The target is a heme NO-binding domain-containing protein from Marinagarivorans: MKGAVFIALNDFVETLYGIDRWEAILAEVNPESGGVYTSVQNYDDAEMVALVHAICKQLGVTRAQALGIFGEYLFGVLNTKYPIFTSLQPDFFKFLACVESIVHTEVRKLFSDVKLPLIVPVETGEHKIVLRYESDRQMCELAEGLIHGAAKFYDVTIKMRQGCCYHQGDDHCLIEVMLV

The starting design is a 65-residue minibinder: GPEEMVEAVKQAPDPDEALMALVEEIKRRIAEEKARGGPGSEQRVREMQRFLLTLLLFIVPRDYL

The predicted pose of the binder on its target:
Amino acid sequence: MKGAVFIALNDFVETLYGIDRWEAILAEVNPESGGVYTSVQNYDDAEMVALVHAICKQLGVTRAQALGIFGEYLFGVLNTKYPIFTSLQPDFFKFLACVESIVHTEVRKLFSDVKLPLIVPVETGEHKIVLRYESDRQMCELAEGLIHGAAKFYDVTIKMRQGCCYHQGDDHCLIEVMLV
Amino acid sequence: GPEEMVEAVKQAPDPDEALMALVEEIKRRIAEEKARGGPGSEQRVREMQRFLLTLLLFIVPRDYL
């Protein structure tokens, strides 16, 4: 993962629970990075897993709760860094249809020789979208949090239901998003 | 075009650095085209925005998800 994700996690924990909490997380994990991250550098995914585990342990929350709330926060970080994701489409479902089109045509064409982590719509209806999440990180809860962050940005009320998932022994996750 | 730019990134000594530099270059070109305006400007902006989204839909899942 990029250092930008770890910086976002640090900021998230400090904002909600204070600097003493973040220092306690670092003390438990003793990460190889020393808890100092450069936004554009790569860091081991195992370090993110360890930080999330320590957060869950110290705060008494589940992985799904921690990653879900963090994903919602991370949407704001990504939308600030890359406002183009939301600026081209005024409608949440039109945005997702645009993502579906680009991933299936342009991304796959230009990067055909690379295994990609993917989040992409695979079924689109008037009031329901099903997204496929596929990544070796198996962090579908983070993807769900991003979807909640996007829905909040577009001022849309949604319900989400998980279909198949890594946590059930599947090789991907299906995330059902329904308009309320 | 997009194919040549991505091929140049793949051939660079540091493809990840080159990819991020390409993202910043496309952002600059979009801003310049919007400021210039004129006939065909909106279509050229849309084409560059689609290419930028293409790059980011590769980068963001890889780096964040």

The site is a largely hydrophobic surface formed by target residues such as Tyr82, Ile84, Phe85, Ile102, Val103, Leu110 and Phe111, with charged groups including Lys2, Lys109 and Asp113 around it. The binder lays its third helix across this surface and reaches Leu110 with its first. All structures and outcomes here are model predictions, and none comes from experiment. Each round mutates the template, meaning the best design so far, and is judged against it.

## Round 1: Arg62

With lysine in place of binder Arg62, computed binding goes down sharply. The arginine, near the end of the third helix, hydrogen-bonds through its backbone to target Arg137 and lies near the like-charged Lys2. The variant cannot be placed reliably on the target. Since lysine keeps the charge, arginine's reach or guanidinium group may matter, though the contacts do not show how.

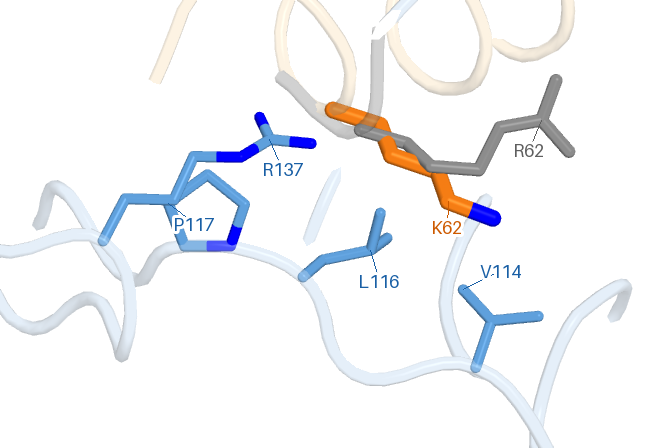
Lysine in place of Arg62, with the old side chain gray, the new one orange, and target residues including Leu116 and Arg137 blue. In every panel, a dashed line is a polar contact in that particular model; the discussion ignores those that don't recur across predictions.

## Round 2: Lys10 and Arg62

Arginine in place of Lys10, together with glutamate in place of Arg62, scores far below the template. Lys10, on the first helix, forms a salt bridge with target Asp113 and a hydrogen bond to the backbone of Leu110. Glutamate might seem a better neighbor for target Lys2, yet no dependable binding geometry emerges, and the effects of the two mutations cannot be separated.

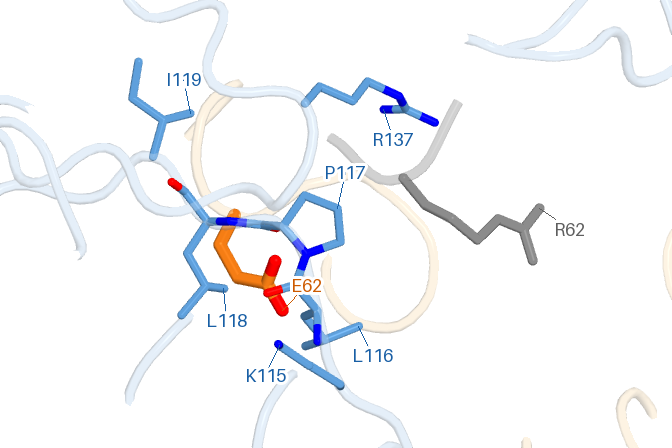
Glutamate in place of Arg62, laid onto the template's pose, near target Leu116, Pro117 and Arg137.

## Round 3: Arg50

Isoleucine in place of Arg50 is predicted to be severely damaging. The arginine hydrogen-bonds from the third helix to target Thr105, which a hydrocarbon side chain cannot do. The variant's position is uncertain, but this edge of the site plausibly suits a long polar residue.

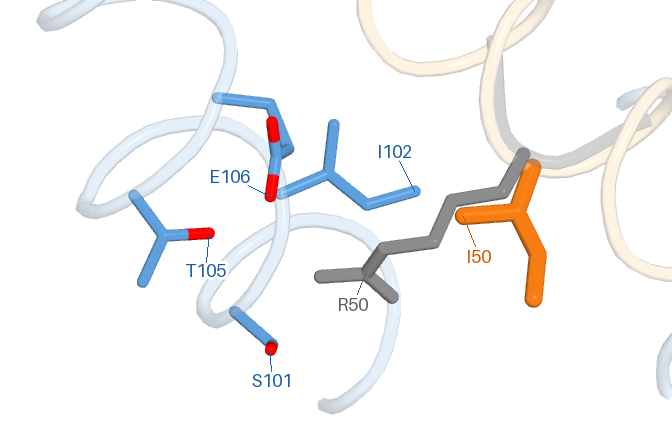
Isoleucine in place of Arg50, laid onto the template's pose, beside target Thr105 and Glu106.

## Round 4: Leu56

The calculation strongly disfavors methionine in place of Leu56. Both side chains rest against target Tyr82 and Phe85 from the middle of the third helix, although in the variant binder Leu65 loses touch with target Leu142. Flexible methionine may fit the aromatic rings less snugly than branched leucine, but the contacts hardly account for so large a drop.

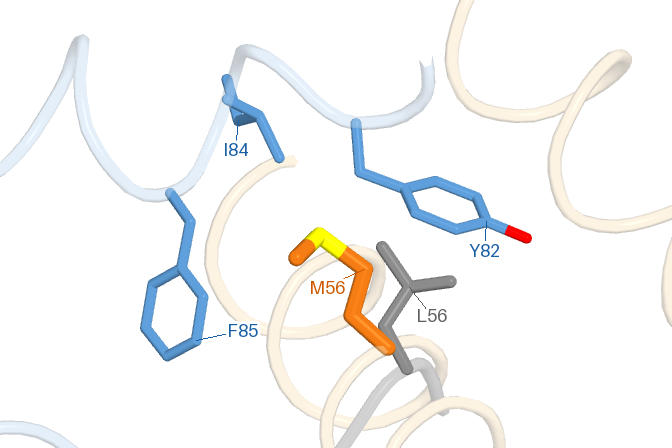
Methionine in place of Leu56, with target Tyr82, Ile84 and Phe85.

## Round 5: Leu52

A design with threonine in place of Leu52 is expected to be a much weaker binder. The leucine covers target Ile84, and the variant finds no convincing arrangement on the target. Threonine is shorter, more polar and less comfortable in a helix, any of which could contribute.

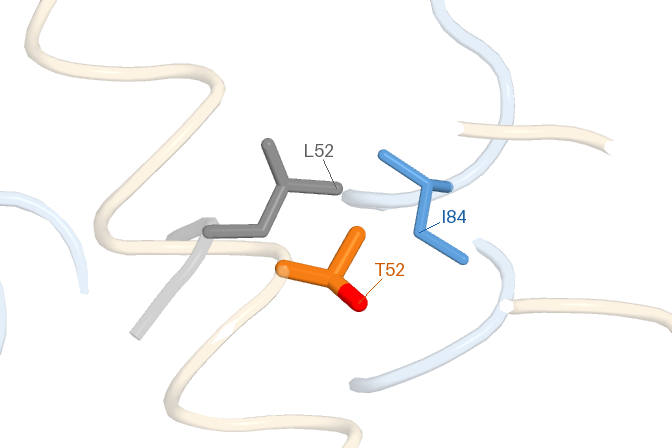
Threonine in place of Leu52, next to target Ile84.

## Round 6: Lys10 and Lys27

Phenylalanine in place of Lys10, combined with glutamate in place of Lys27, scores below the template. Phe10 meets target Phe111 but gives up the bonds to Asp113 and the Leu110 backbone. Position 27, on the second helix, only grazes the target with either residue. Hydrophobic contacts shift elsewhere, and binder Arg50 loses its bond to target Thr105. The lost polar bonds are a plausible cost, though neither mutation is tested alone.

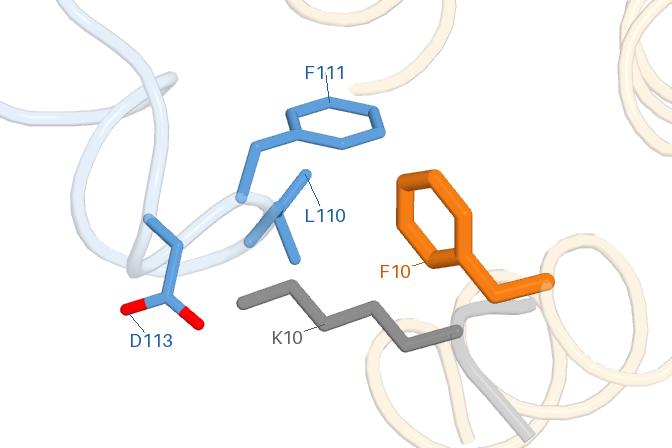
Phenylalanine in place of Lys10, with target Leu110, Phe111 and Asp113.

## Round 7: Glu3 and Lys27

With arginine in place of Glu3 and methionine in place of Lys27, computed binding goes up. Glu3 had paired with target Lys109 and leaned on Leu110, whereas Arg3 merely brushes Leu110. Met27 settles against target Tyr82, where the lysine had only skimmed Lys81. Binder Asp63 gains a salt bridge with target Lys2, while binder Leu57 and Val60 lose contact with Phe85 and Tyr82, respectively.

Methionine on an aromatic ring is a favorable pairing and may explain the gain, but the credit belongs to the two mutations jointly. Both enter the template.

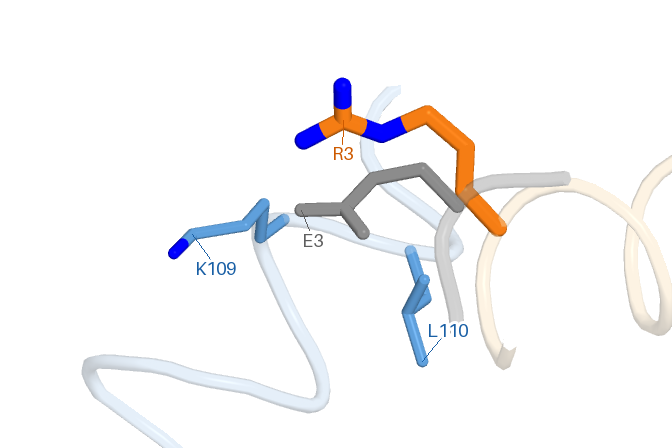
Arginine in place of Glu3, with target Lys109 and Leu110.

## Round 8: Leu65

Phenylalanine in place of Leu65 is heavily disfavored by the calculation. This terminal leucine tucks among target Ile119, Leu142 and Leu146, while its backbone hydrogen-bonds to Tyr133 and Ser135. No trustworthy complex is obtained for the variant. A rigid ring may not fit the pocket in a way that preserves those bonds.

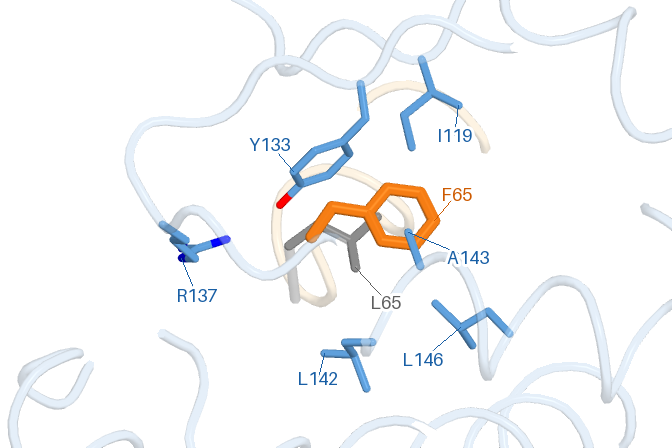
Phenylalanine in place of Leu65, among target Ile119, Tyr133, Leu142 and Leu146.

## Round 9: Arg62

Tyrosine in place of Arg62 scores far below the template. It removes the like charge near target Lys2, but the model can no longer seat the binder with any certainty. Positive, negative and aromatic replacements now all appear in poorly scoring designs, suggesting a requirement more specific than charge.

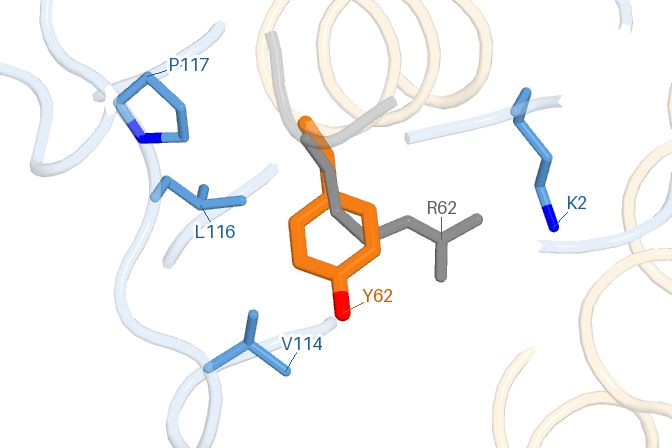
Tyrosine in place of Arg62, near target Lys2, Val114, Leu116 and Pro117.

## Round 10: Tyr64 and Leu65

Isoleucine in place of Tyr64 and lysine in place of Leu65 are together predicted to be very damaging. Tyr64 lies against target Val5, Leu74 and Leu78, and Leu65 fills its hydrophobic pocket. The variant's placement is unresolved. Shrinking the first side chain and burying a charge at the second could each be costly.

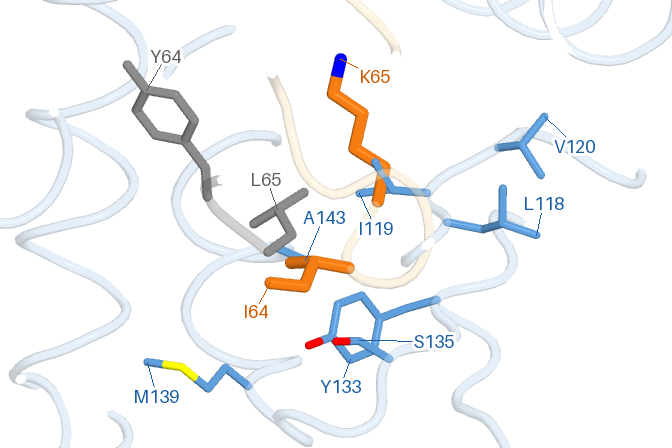
Isoleucine in place of Tyr64 and lysine in place of Leu65, laid onto the template's pose, with target residues including Ile119, Tyr133 and Ala143.

## Round 11: Gln49 and Phe58

Computed binding falls steeply with tryptophan in place of Gln49 and glutamine in place of Phe58. In the template, Gln49 touches target Ile84 and Leu88, and Phe58 nestles among Phe111, Val114 and Leu116. The variant has no reliable bound structure. Glutamine probably suits that nonpolar cluster poorly, though the bulky tryptophan may also be responsible.

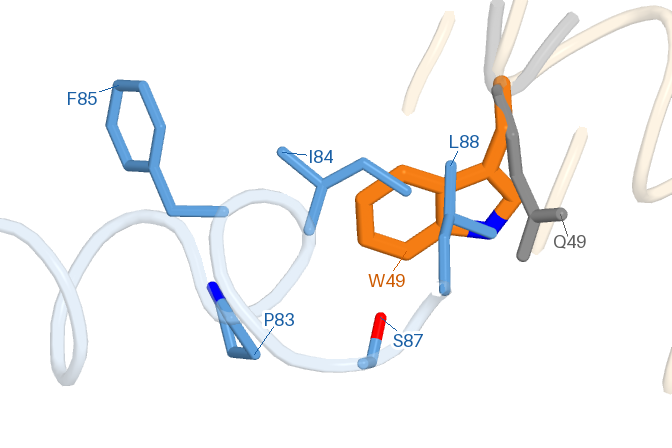
Tryptophan in place of Gln49, laid onto the template's pose, near target Ile84 and Leu88.

## Round 12: Val23 and Thr54

Isoleucine in place of Val23, with methionine in place of Thr54, is expected to give a far weaker binder. Val23 sits against target Tyr82, which Ile23 scarcely reaches. Thr54 fits against target Ile102, Glu106 and Val107, but Met54 holds no lasting contact. Binder Leu57 trades Val103 for Phe85, and the Asp63 salt bridge disappears. Both larger side chains make less contact, hinting that these spaces suit compact residues.

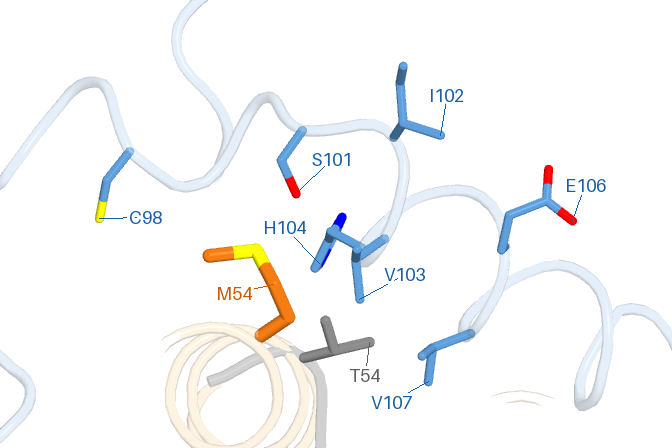
Methionine in place of Thr54, with target residues including Ile102, Glu106 and Val107.

## Round 13: Pro61

Tyrosine in place of Pro61 is predicted to be advantageous. The proline touches only target Pro117. Tyrosine keeps that contact and extends to Val99, Val103 and Ile119, apparently filling hydrophobic space left empty before. Binder Asp16 and Glu17 now reach target Val40, and Leu57 regains Phe85, while Asp63 loses its bonds to Lys2 and Val60 leaves Leu78. The added burial seems to outweigh these losses, and Tyr61 joins the template.

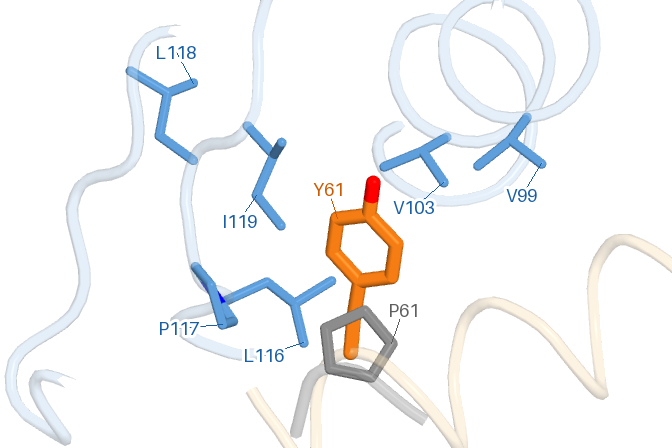
Tyrosine in place of Pro61, among target Val99, Val103, Pro117 and Ile119.

## Round 14: Pro2

Phenylalanine in place of Pro2 is predicted to be tolerated, scoring about level with the template. The proline, at the start of the first helix, lightly touches target Leu110, and the phenylalanine has no steady partner. A ring so peripheral presumably adds little, and the mutation is not kept.

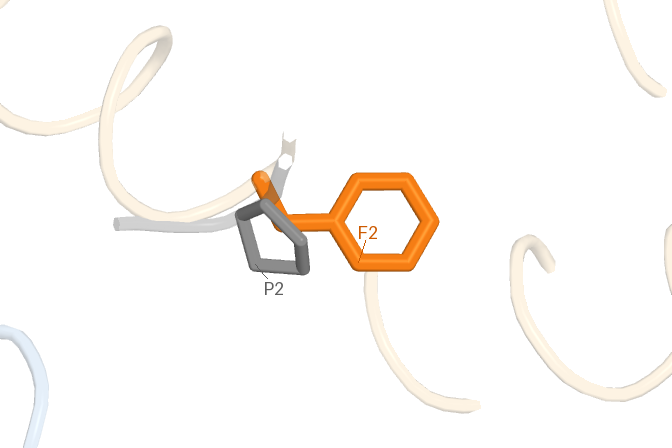
Phenylalanine in place of Pro2, with no target residue close enough to be drawn.

## Round 15: Tyr61 and Arg62

Histidine in place of Tyr61, paired with aspartate in place of Arg62, scores far below the template. His61 retains target Val103 and Pro117 but not Val99 or Ile119. Asp62 keeps arginine's contact with Leu116 and the backbone bond to Arg137, while removing the like charge near Lys2. Binder Leu65 picks up Ile119, and Asp16 and Glu17 leave Val40. The smaller, more polar ring and the loss of arginine could both contribute.

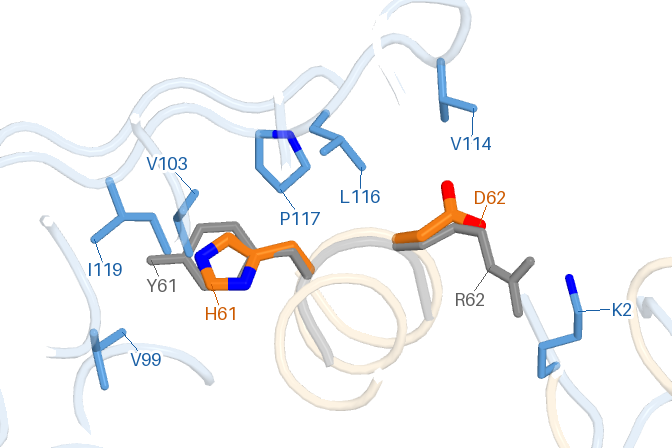
Histidine in place of Tyr61 and aspartate in place of Arg62, with target residues including Lys2, Val99, Val103 and Ile119.

## The resulting design

The best design is the template from round 13, which carries Arg3, Met27 and Tyr61. It scores far above the starting design, and its interface is predicted with confidence.

Its sequence is: GPREMVEAVKQAPDPDEALMALVEEIMRRIAEEKARGGPGSEQRVREMQRFLLTLLLFIVYRDYL

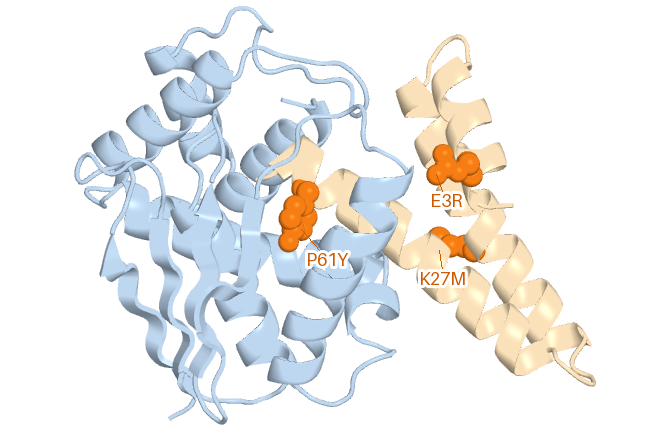
The final complex, with the target pale blue, the binder pale orange and the side chains that differ from the start as orange spheres.

## What the target wants

The predictions favor a closely fitted hydrophobic face on the binder's third helix: leucines at 52 and 56 against target Ile84, Tyr82 and Phe85, a compact residue at 54, and phenylalanine at 58 beside Phe111. Leu53, Leu55 and Leu57 complete this face but are untested. The clearest single gain is tyrosine at 61, reaching target Val99, Val103 and Ile119. Tyr64 and Leu65 appear to anchor the binder's end, and Met27, favored jointly with Arg3, adds cover for target Tyr82.

Among polar residues, the calculations prefer Arg50 near target Thr105 and Glu106, Lys10 by Asp113, and Arg62 despite the nearby Lys2. The Glu3 salt bridge seems dispensable, and bulk at position 2 brings no predicted benefit. The predictions argue against replacing Arg62, putting polar groups into the hydrophobic contacts, and enlarging side chains that already fit. Even conservative exchanges can be costly in these models, so extra size is best tried where the target has nonpolar space left unfilled.